# Substitutions in a minibinder against a NIPSNAP domain-containing protein

The target is a NIPSNAP domain-containing protein from Actinomycetes: MYQLRFYTLRTAEALQDYATVHWPRHIPSLRAFGVTTHGIWTDHDADTHRLVALIAYPDGADPGEVTAAYMASPEFAADMRGFDIGNIVDVEEVLLDPAALSPLS

The starting design is a 64-residue minibinder: MKTAREKAKELMEKYGPLIEVSKDYLQEKAQENGIEGFEDVDSLTDDQREILLGILQKFLRIAQ

Structure prediction before any mutation:
Amino acid sequence: MYQLRFYTLRTAEALQDYATVHWPRHIPSLRAFGVTTHGIWTDHDADTHRLVALIAYPDGADPGEVTAAYMASPEFAADMRGFDIGNIVDVEEVLLDPAALSPLS
Amino acid sequence: MKTAREKAKELMEKYGPLIEVSKDYLQEKAQENGIEGFEDVDSLTDDQREILLGILQKFLRIAQ
């Protein structure tokens, strides 16, 4: 099962920091919880302050349970250290099933 | 049926490490809502506990 995550940051500076410092910390930590990160992108329109991430949960896993376990872990706290959470204005998530013949399945 | 007090205490226990590194943010949100401190849930009124629970739930949603 795949998930798109959309993050809106308060400023362009916060977006740059989130994209280049904090999200890269999430990648190996998520992998330790069985979650693969397929990509992290910033919106081409710089005024949006938006980051997009695509992740995949292990087969048969409940995304909510996996996310809660990661968020409760010391790894997640370490990954968030030094980031001002108030810079995240909004988060949206979409769970996705691959269409037939999708290159990511 | 869990009370706001029980729910807030459960979230603070479960997400203890994350709450610790985010204390400045949580204190700011508590103060914006007239709550001087969030760490002693038992010292709060029932109305303040409902507000704190909302702060915690939103925080956990945006931190994920």
């Amino acid at each position: 099962m795949y998930q798109l995550r959309f993050y809106t940051l308060r400023t362009a500076e916060a977006l740059q920091d989130y994209a280049t410092v904090h999200w890269p910390r999430h990648i190996p930590s998520l992998r330790a919880f069985g979650v693969t990160t397929h990509g992290i992108w910033t919106d081409h329109d710089a005024d949006t302050h938006r980051l997009v991430a695509l992740i995949a949960y292990p087969d048969g896993a409940d995304p909510g349970e996996v996310t809660a376990a990661y968020m409760a872990s010391p790894e997640f706290a370490a990954d968030m250290r030094g980031f001002d959470i108030g810079n995240i204005v909004d988060v949206e998530e979409v769970l996705l099933d691959p269409a037939a013949l999708s290159p990511l399945s | 049926m869990k009370t706001a007090r029980e729910k807030a205490k459960e979230l603070m226990e479960k997400y203890g490490p994350l709450i610790e590194v985010s204390k400045d943010y949580l204190q700011e949100k508590a103060q914006e809502n007239g709550i001087e401190g969030f760490e002693d849930v038992d010292s709060l009124t029932d109305d303040q506990r409902e507000i704190l629970l909302g702060i915690l739930q939103k925080f956990l949603r945006i931190a994920q």

The site has a largely hydrophobic, helical part and a more polar part made of strands. From the binder's first helix, Y15 rests on target M71 and A72, L18 on F76 and M80, V21 on A77, and Y25 on I85 and G86. From its second helix, F59, I62 and A63 gather around target I85, while L60 meets M71. Binder R61 and Q64 reach the target's strands at Y7, D90, V91 and E93.

Nothing here is measured; all structures and outcomes are computed predictions. Each variant is built on the best design so far, the incumbent, and compared with it.

## 1. Y15F + P17I

The predicted consequence of Y15F + P17I is greatly weakened binding. Both lie in the first helix. Y15F removes the hydroxyl from a ring resting on target M71 and A72, while P17I puts a branched side chain where proline skims target A72, S73, P74 and A77. The variant cannot be placed reliably, so the cause is unclear. The starting design stays.

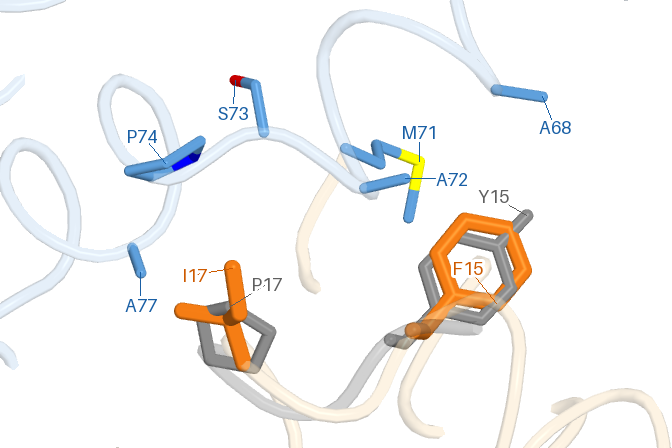
Y15F + P17I near target M71, A72, P74 and A77, with old side chains gray, new ones orange and target residues blue. Here and below, any dashes link polar atoms that lie close in one sampled model; the text follows the consensus of the predictions, so the two can differ.

## 2. G37I + R61K

Against the incumbent, the modelled hold of G37I + R61K is far looser. Binder R61, in the second helix, forms a salt bridge with target D90 and a hydrogen bond to the V91 backbone. Binder G37 sits in a loop without lasting target contact, but isoleucine could restrict a turn that glycine allows. No dependable pose emerges to separate the two effects.

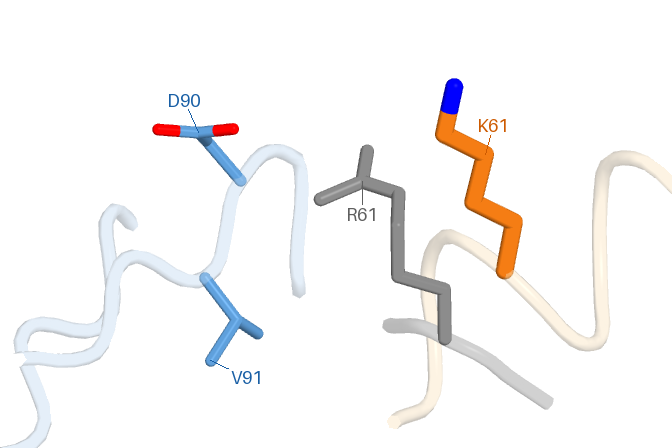
R61K beside target D90 and V91.

## 3. Y25F + L60V

For Y25F + L60V, predicted binding strength shrinks sharply. The ring over target I85 and G86 loses its hydroxyl, and the leucine against target M71 becomes shorter and less suited to a helix. Either might matter, but the new contacts are too uncertain to read.

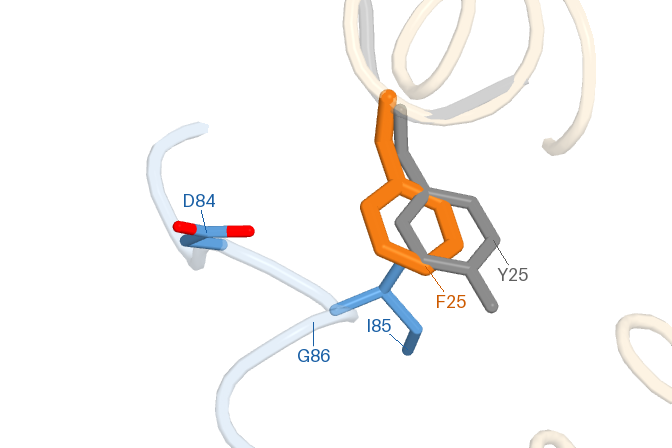
Y25F, overlaid on the incumbent's pose, near target D84, I85 and G86.

## 4. L60W + A63K

The computed call on L60W + A63K is strongly unfavorable. These second-helix substitutions bring a bulky ring toward target M71 and a long, charged chain toward target I85. Crowding or charge burial could explain why no convincing complex forms.

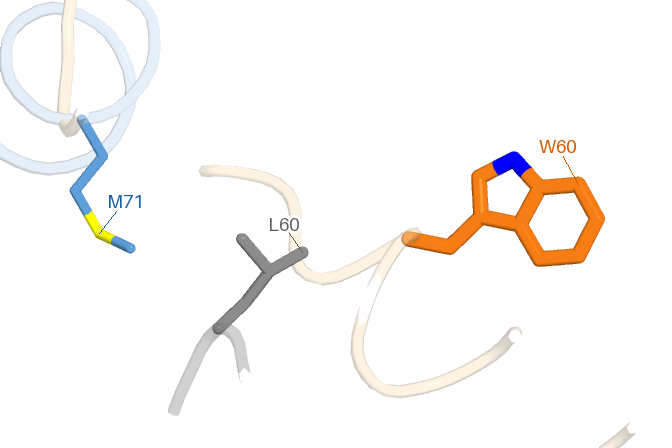
L60W, overlaid on the incumbent's pose, beside target M71.

## 5. K14Q + R61K

The predicted outcome of K14Q + R61K is an improvement, and this variant becomes the incumbent. In the first helix, Q14 only grazes target A68 and A72, as lysine did. Binder K61 keeps the hydrogen bond to the target's V91 backbone but gives up the D90 salt bridge, and binder A63 stops packing against target I85.

These contacts do not explain the gain. Still, the salt bridge appears dispensable, and G37I becomes the likelier culprit in variant 2.

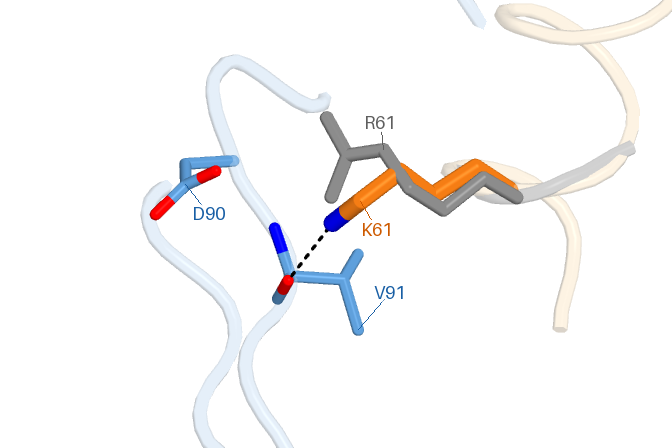
R61K with target D90 and V91.

## 6. P17W + Y25W

The expected effect of P17W + Y25W on binding is a large reduction. One tryptophan replaces the proline brushing target A72 to P74, and the other replaces the tyrosine on target I85 and G86. The large rings may not fit, though there is no trustworthy pose to check.

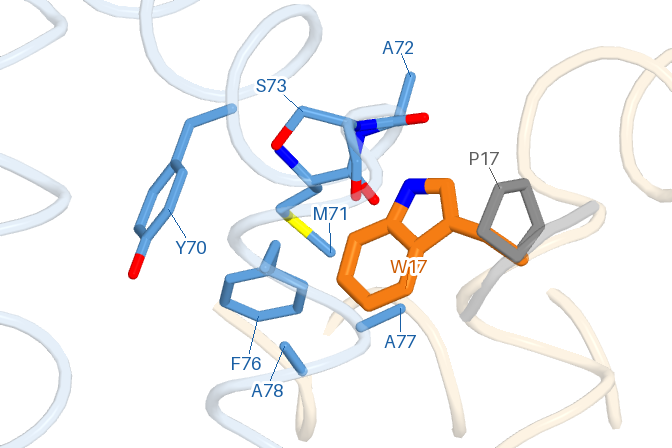
P17W, overlaid on the incumbent's pose, near target A72, S73, F76 and A77.

## 7. Q14F + Q64R

Q14F + Q64R leads to weakened predicted binding. Binder F14 now packs against target A68 and A72. At the binder's tip, R64 turns glutamine's hydrogen bond with target E93 into a salt bridge, but also brings positive charge close to target R5. Binder K61 loses its bond to the target's V91 backbone. The repulsion and lost bond may outweigh the added contacts.

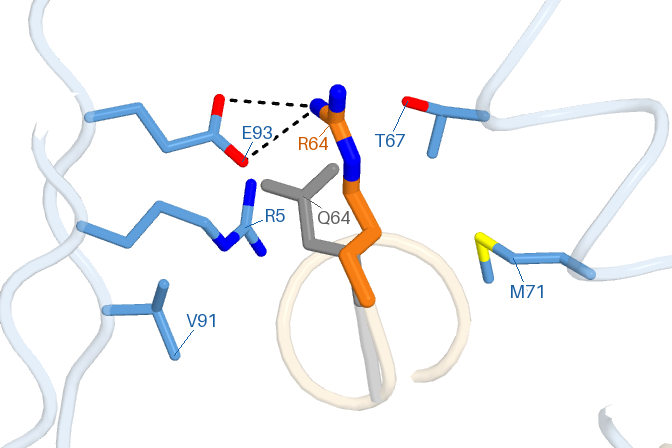
Q64R among target R5, M71, V91 and E93.

## 8. F59L + Q64E

The modelled grip of F59L + Q64E is much looser than the incumbent's. Binder L59 still meets target I85, but E64 sets a negative charge beside target E93, where glutamine made a hydrogen bond. The first helix's contacts also shift: P17 gains packing on target A72 to P74, while L18 leaves target M80. Repulsion is a plausible cause, though losing the aromatic ring may contribute.

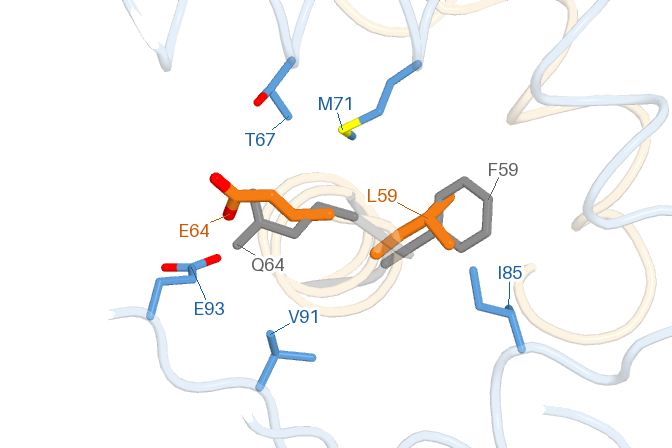
F59L + Q64E with target M71, I85 and E93.

## 9. Q14K + I62K

With Q14K + I62K, computed binding strength falls steeply. The restored K14 remains marginal to the interface. In the second helix, I62 packs against target I85 and V91; lysine keeps I85 and bonds to the I88 backbone, but loses V91. Binder Q64 also loses its hydrogen bond to target E93. Despite new contacts elsewhere, a charge seems poorly suited to this hydrophobic spot, although the reversal at 14 may share the blame.

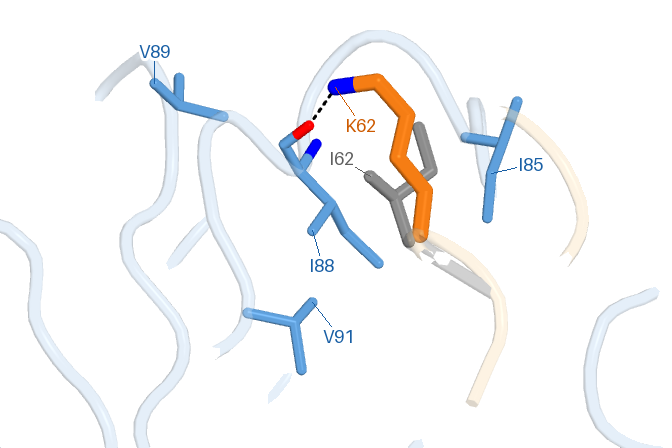
I62K among target I85, I88, V89 and V91.

## 10. Y25N + K61F

For Y25N + K61F, the prediction is strongly unfavorable. Asparagine offers target I85 and G86 much less surface than tyrosine, and phenylalanine has no side-chain donor for the target's V91 backbone. Both are plausible costs, but the variant finds no clear placement.

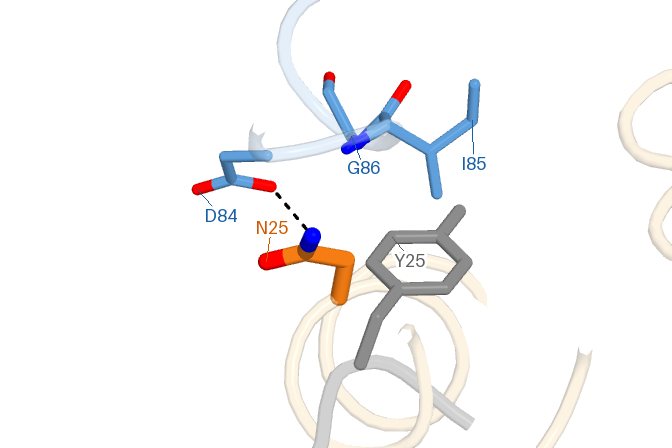
Y25N near target D84, I85 and G86.

## 11. P17L + S22F

P17L + S22F improves predicted engagement of the target, and both substitutions are carried forward. Binder L17 packs against target P74, which proline only brushed. Where S22 had no stable contact, F22 reaches target M80, F83 and I85. Binder I62 gains target I88, while binder Y25 loses target G86. Broader hydrophobic coverage by the first helix probably helps, though neither substitution is tested alone.

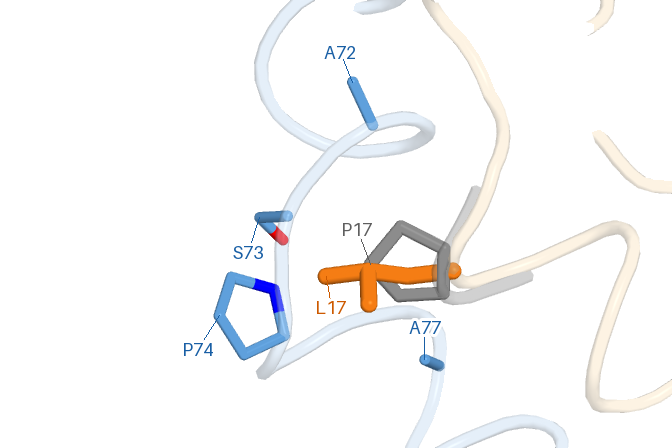
P17L beside target A72, S73, P74 and A77.

## 12. Y15V + V21Y

The modelled effect of Y15V + V21Y is a large reduction in binding. Y15V removes the ring covering target A68, M71 and A72, while V21Y adds bulk where valine already fits against target A77 and R81. A gap at one position or crowding at the other could account for the lack of a reliable pose.

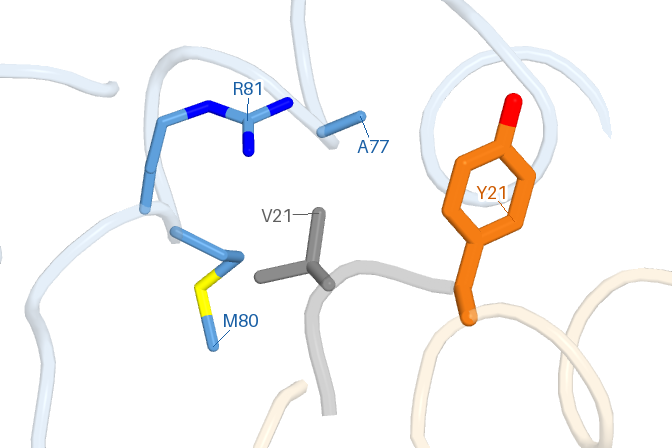
V21Y, overlaid on the incumbent's pose, near target A77, M80 and R81.

## 13. K61H + Q64K

The predicted consequence of K61H + Q64K is strengthened binding, making this the new incumbent. Binder H61 keeps the hydrogen bond to the target's V91 backbone and also packs against that residue. Binder K64 retains backbone bonds to target R5 and Y7 and contact with M71, trading packing on R5 and T67 for packing and a salt bridge with E93.

Unlike arginine in variant 7, lysine pairs with target E93 without bringing its charge close to R5. That may explain the difference, but H61 could also contribute.

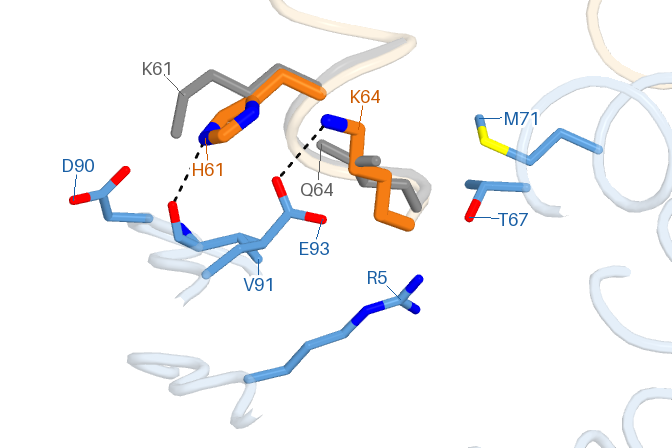
K61H + Q64K with target R5, M71, V91 and E93.

## 14. I62E + K64G

Compared with the incumbent, I62E + K64G is expected to hold the target far more loosely. Glutamate puts a charge where isoleucine meets target I85 and I88, and glycine removes the side chain that pairs with target E93. No credible pose remains, perhaps because both parts of the site suffer.

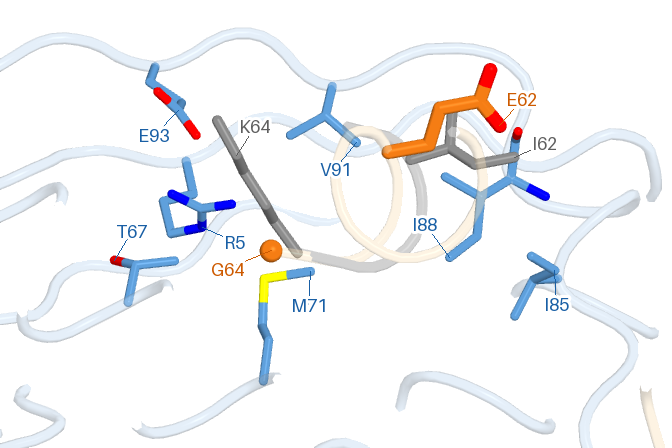
I62E + K64G near target R5, I85, I88 and E93.

## 15. A63G + K64M

For A63G + K64M, predicted binding strength drops greatly. Binder G63, like alanine, only skims target M71, F76, M80 and I85, but may loosen the helix end. Binder M64 lies against target R5, T67 and M71, without the E93 salt bridge or the backbone bond to R5. Binder F22 also loses target F83. Nonpolar packing may be a poor replacement for those polar links.

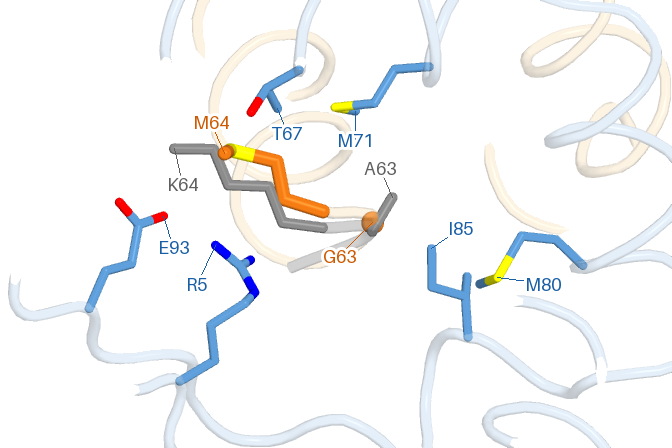
A63G + K64M among target R5, M71, M80, I85 and E93.

## 16. Y15I + V21Y

The computed verdict on Y15I + V21Y is strongly unfavorable. Isoleucine offers target A68, M71 and A72 more bulk than valine did in variant 12, yet the binder again has no dependable placement. Both variants remove Y15 and put tyrosine opposite target A77 and R81, so the effects remain entangled.

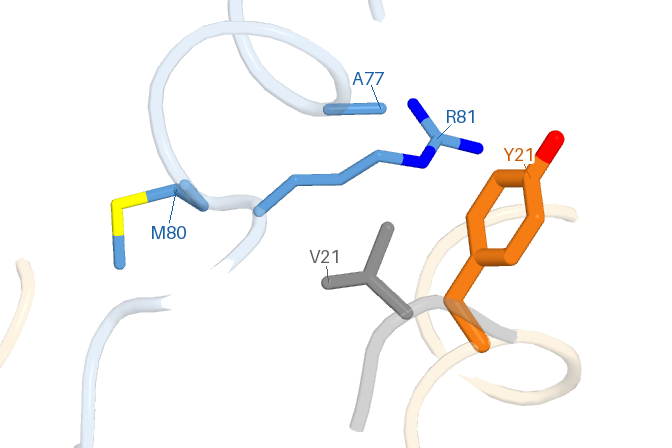
V21Y, overlaid on the incumbent's pose, with target A77, M80 and R81.

## 17. F59Y + A63V

F59Y + A63V brings a large loss in predicted engagement. Binder Y59 stays on target I85, and V63 now packs against target F76, M80 and I85. Binder Y25 and K64 gain contacts too. However, binder F22 loses target F83, and H61 loses both its bond and its packing with target V91. Filling one space may push more useful contacts apart.

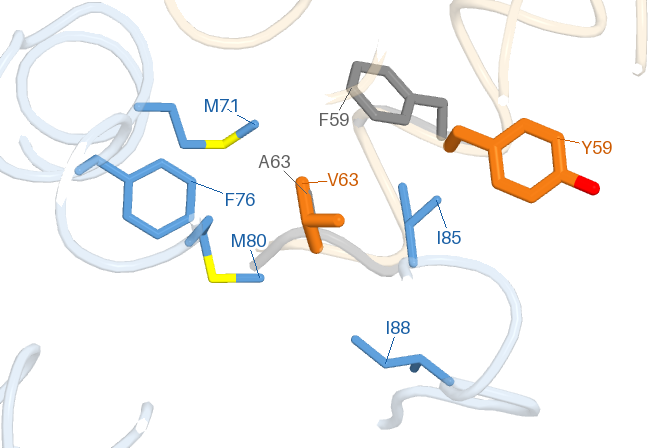
F59Y + A63V near target F76, M80, I85 and I88.

## 18. F22A + K64E

The expected effect of F22A + K64E on binding is a steep reduction. Alanine removes the ring covering target M80, F83 and I85, and glutamate reverses the charge facing target E93. The pose is uncertain, but lost packing and repulsion would agree with variants 11 and 8.

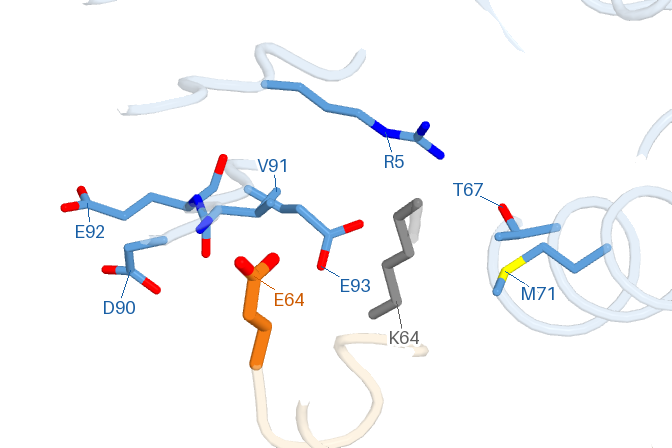
K64E, overlaid on the incumbent's pose, near target R5, M71 and E93.

## What this target wants from a binder

The best design is variant 13, which carries K14Q + P17L + S22F + R61H + Q64K and is predicted to bind far better than the start.

Its sequence is: MKTAREKAKELMEQYGLLIEVFKDYLQEKAQENGIEGFEDVDSLTDDQREILLGILQKFLHIAK

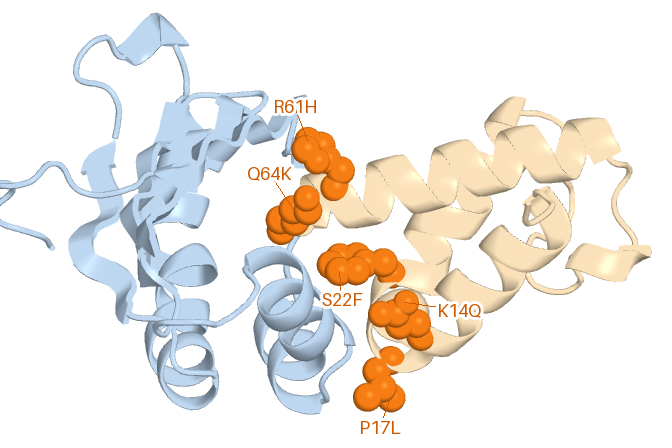
The final complex, with the target pale blue, the binder pale orange and side chains that differ from the start as orange spheres.

The predictions favor a broad hydrophobic face on the binder's first helix. Aromatic Y15 covers target A68, M71 and A72, F22 covers M80, F83 and I85, and Y25 adds to the packing on I85. Between these rings, aliphatic L17, L18 and V21 meet the target from P74 to R81. On the second helix, the favored arrangement has nonpolar F59 and I62 around target I85, L60 on target M71, and a small alanine at 63.

At the target's strands, the predictions favor a donor at binder 61 that reaches the V91 backbone, and a lysine at binder 64 that pairs with E93 while keeping backbone bonds to R5 and Y7.

They disfavor variants with charge at binder 62 or 63, glutamate at 64, large rings at 21 or 60, or replacements for Y15, F22 or Y25. Because substitutions come in pairs, these single-position preferences are inferences. Added contacts alone are a poor guide, since several variants gain some, lose others and are predicted to bind more weakly.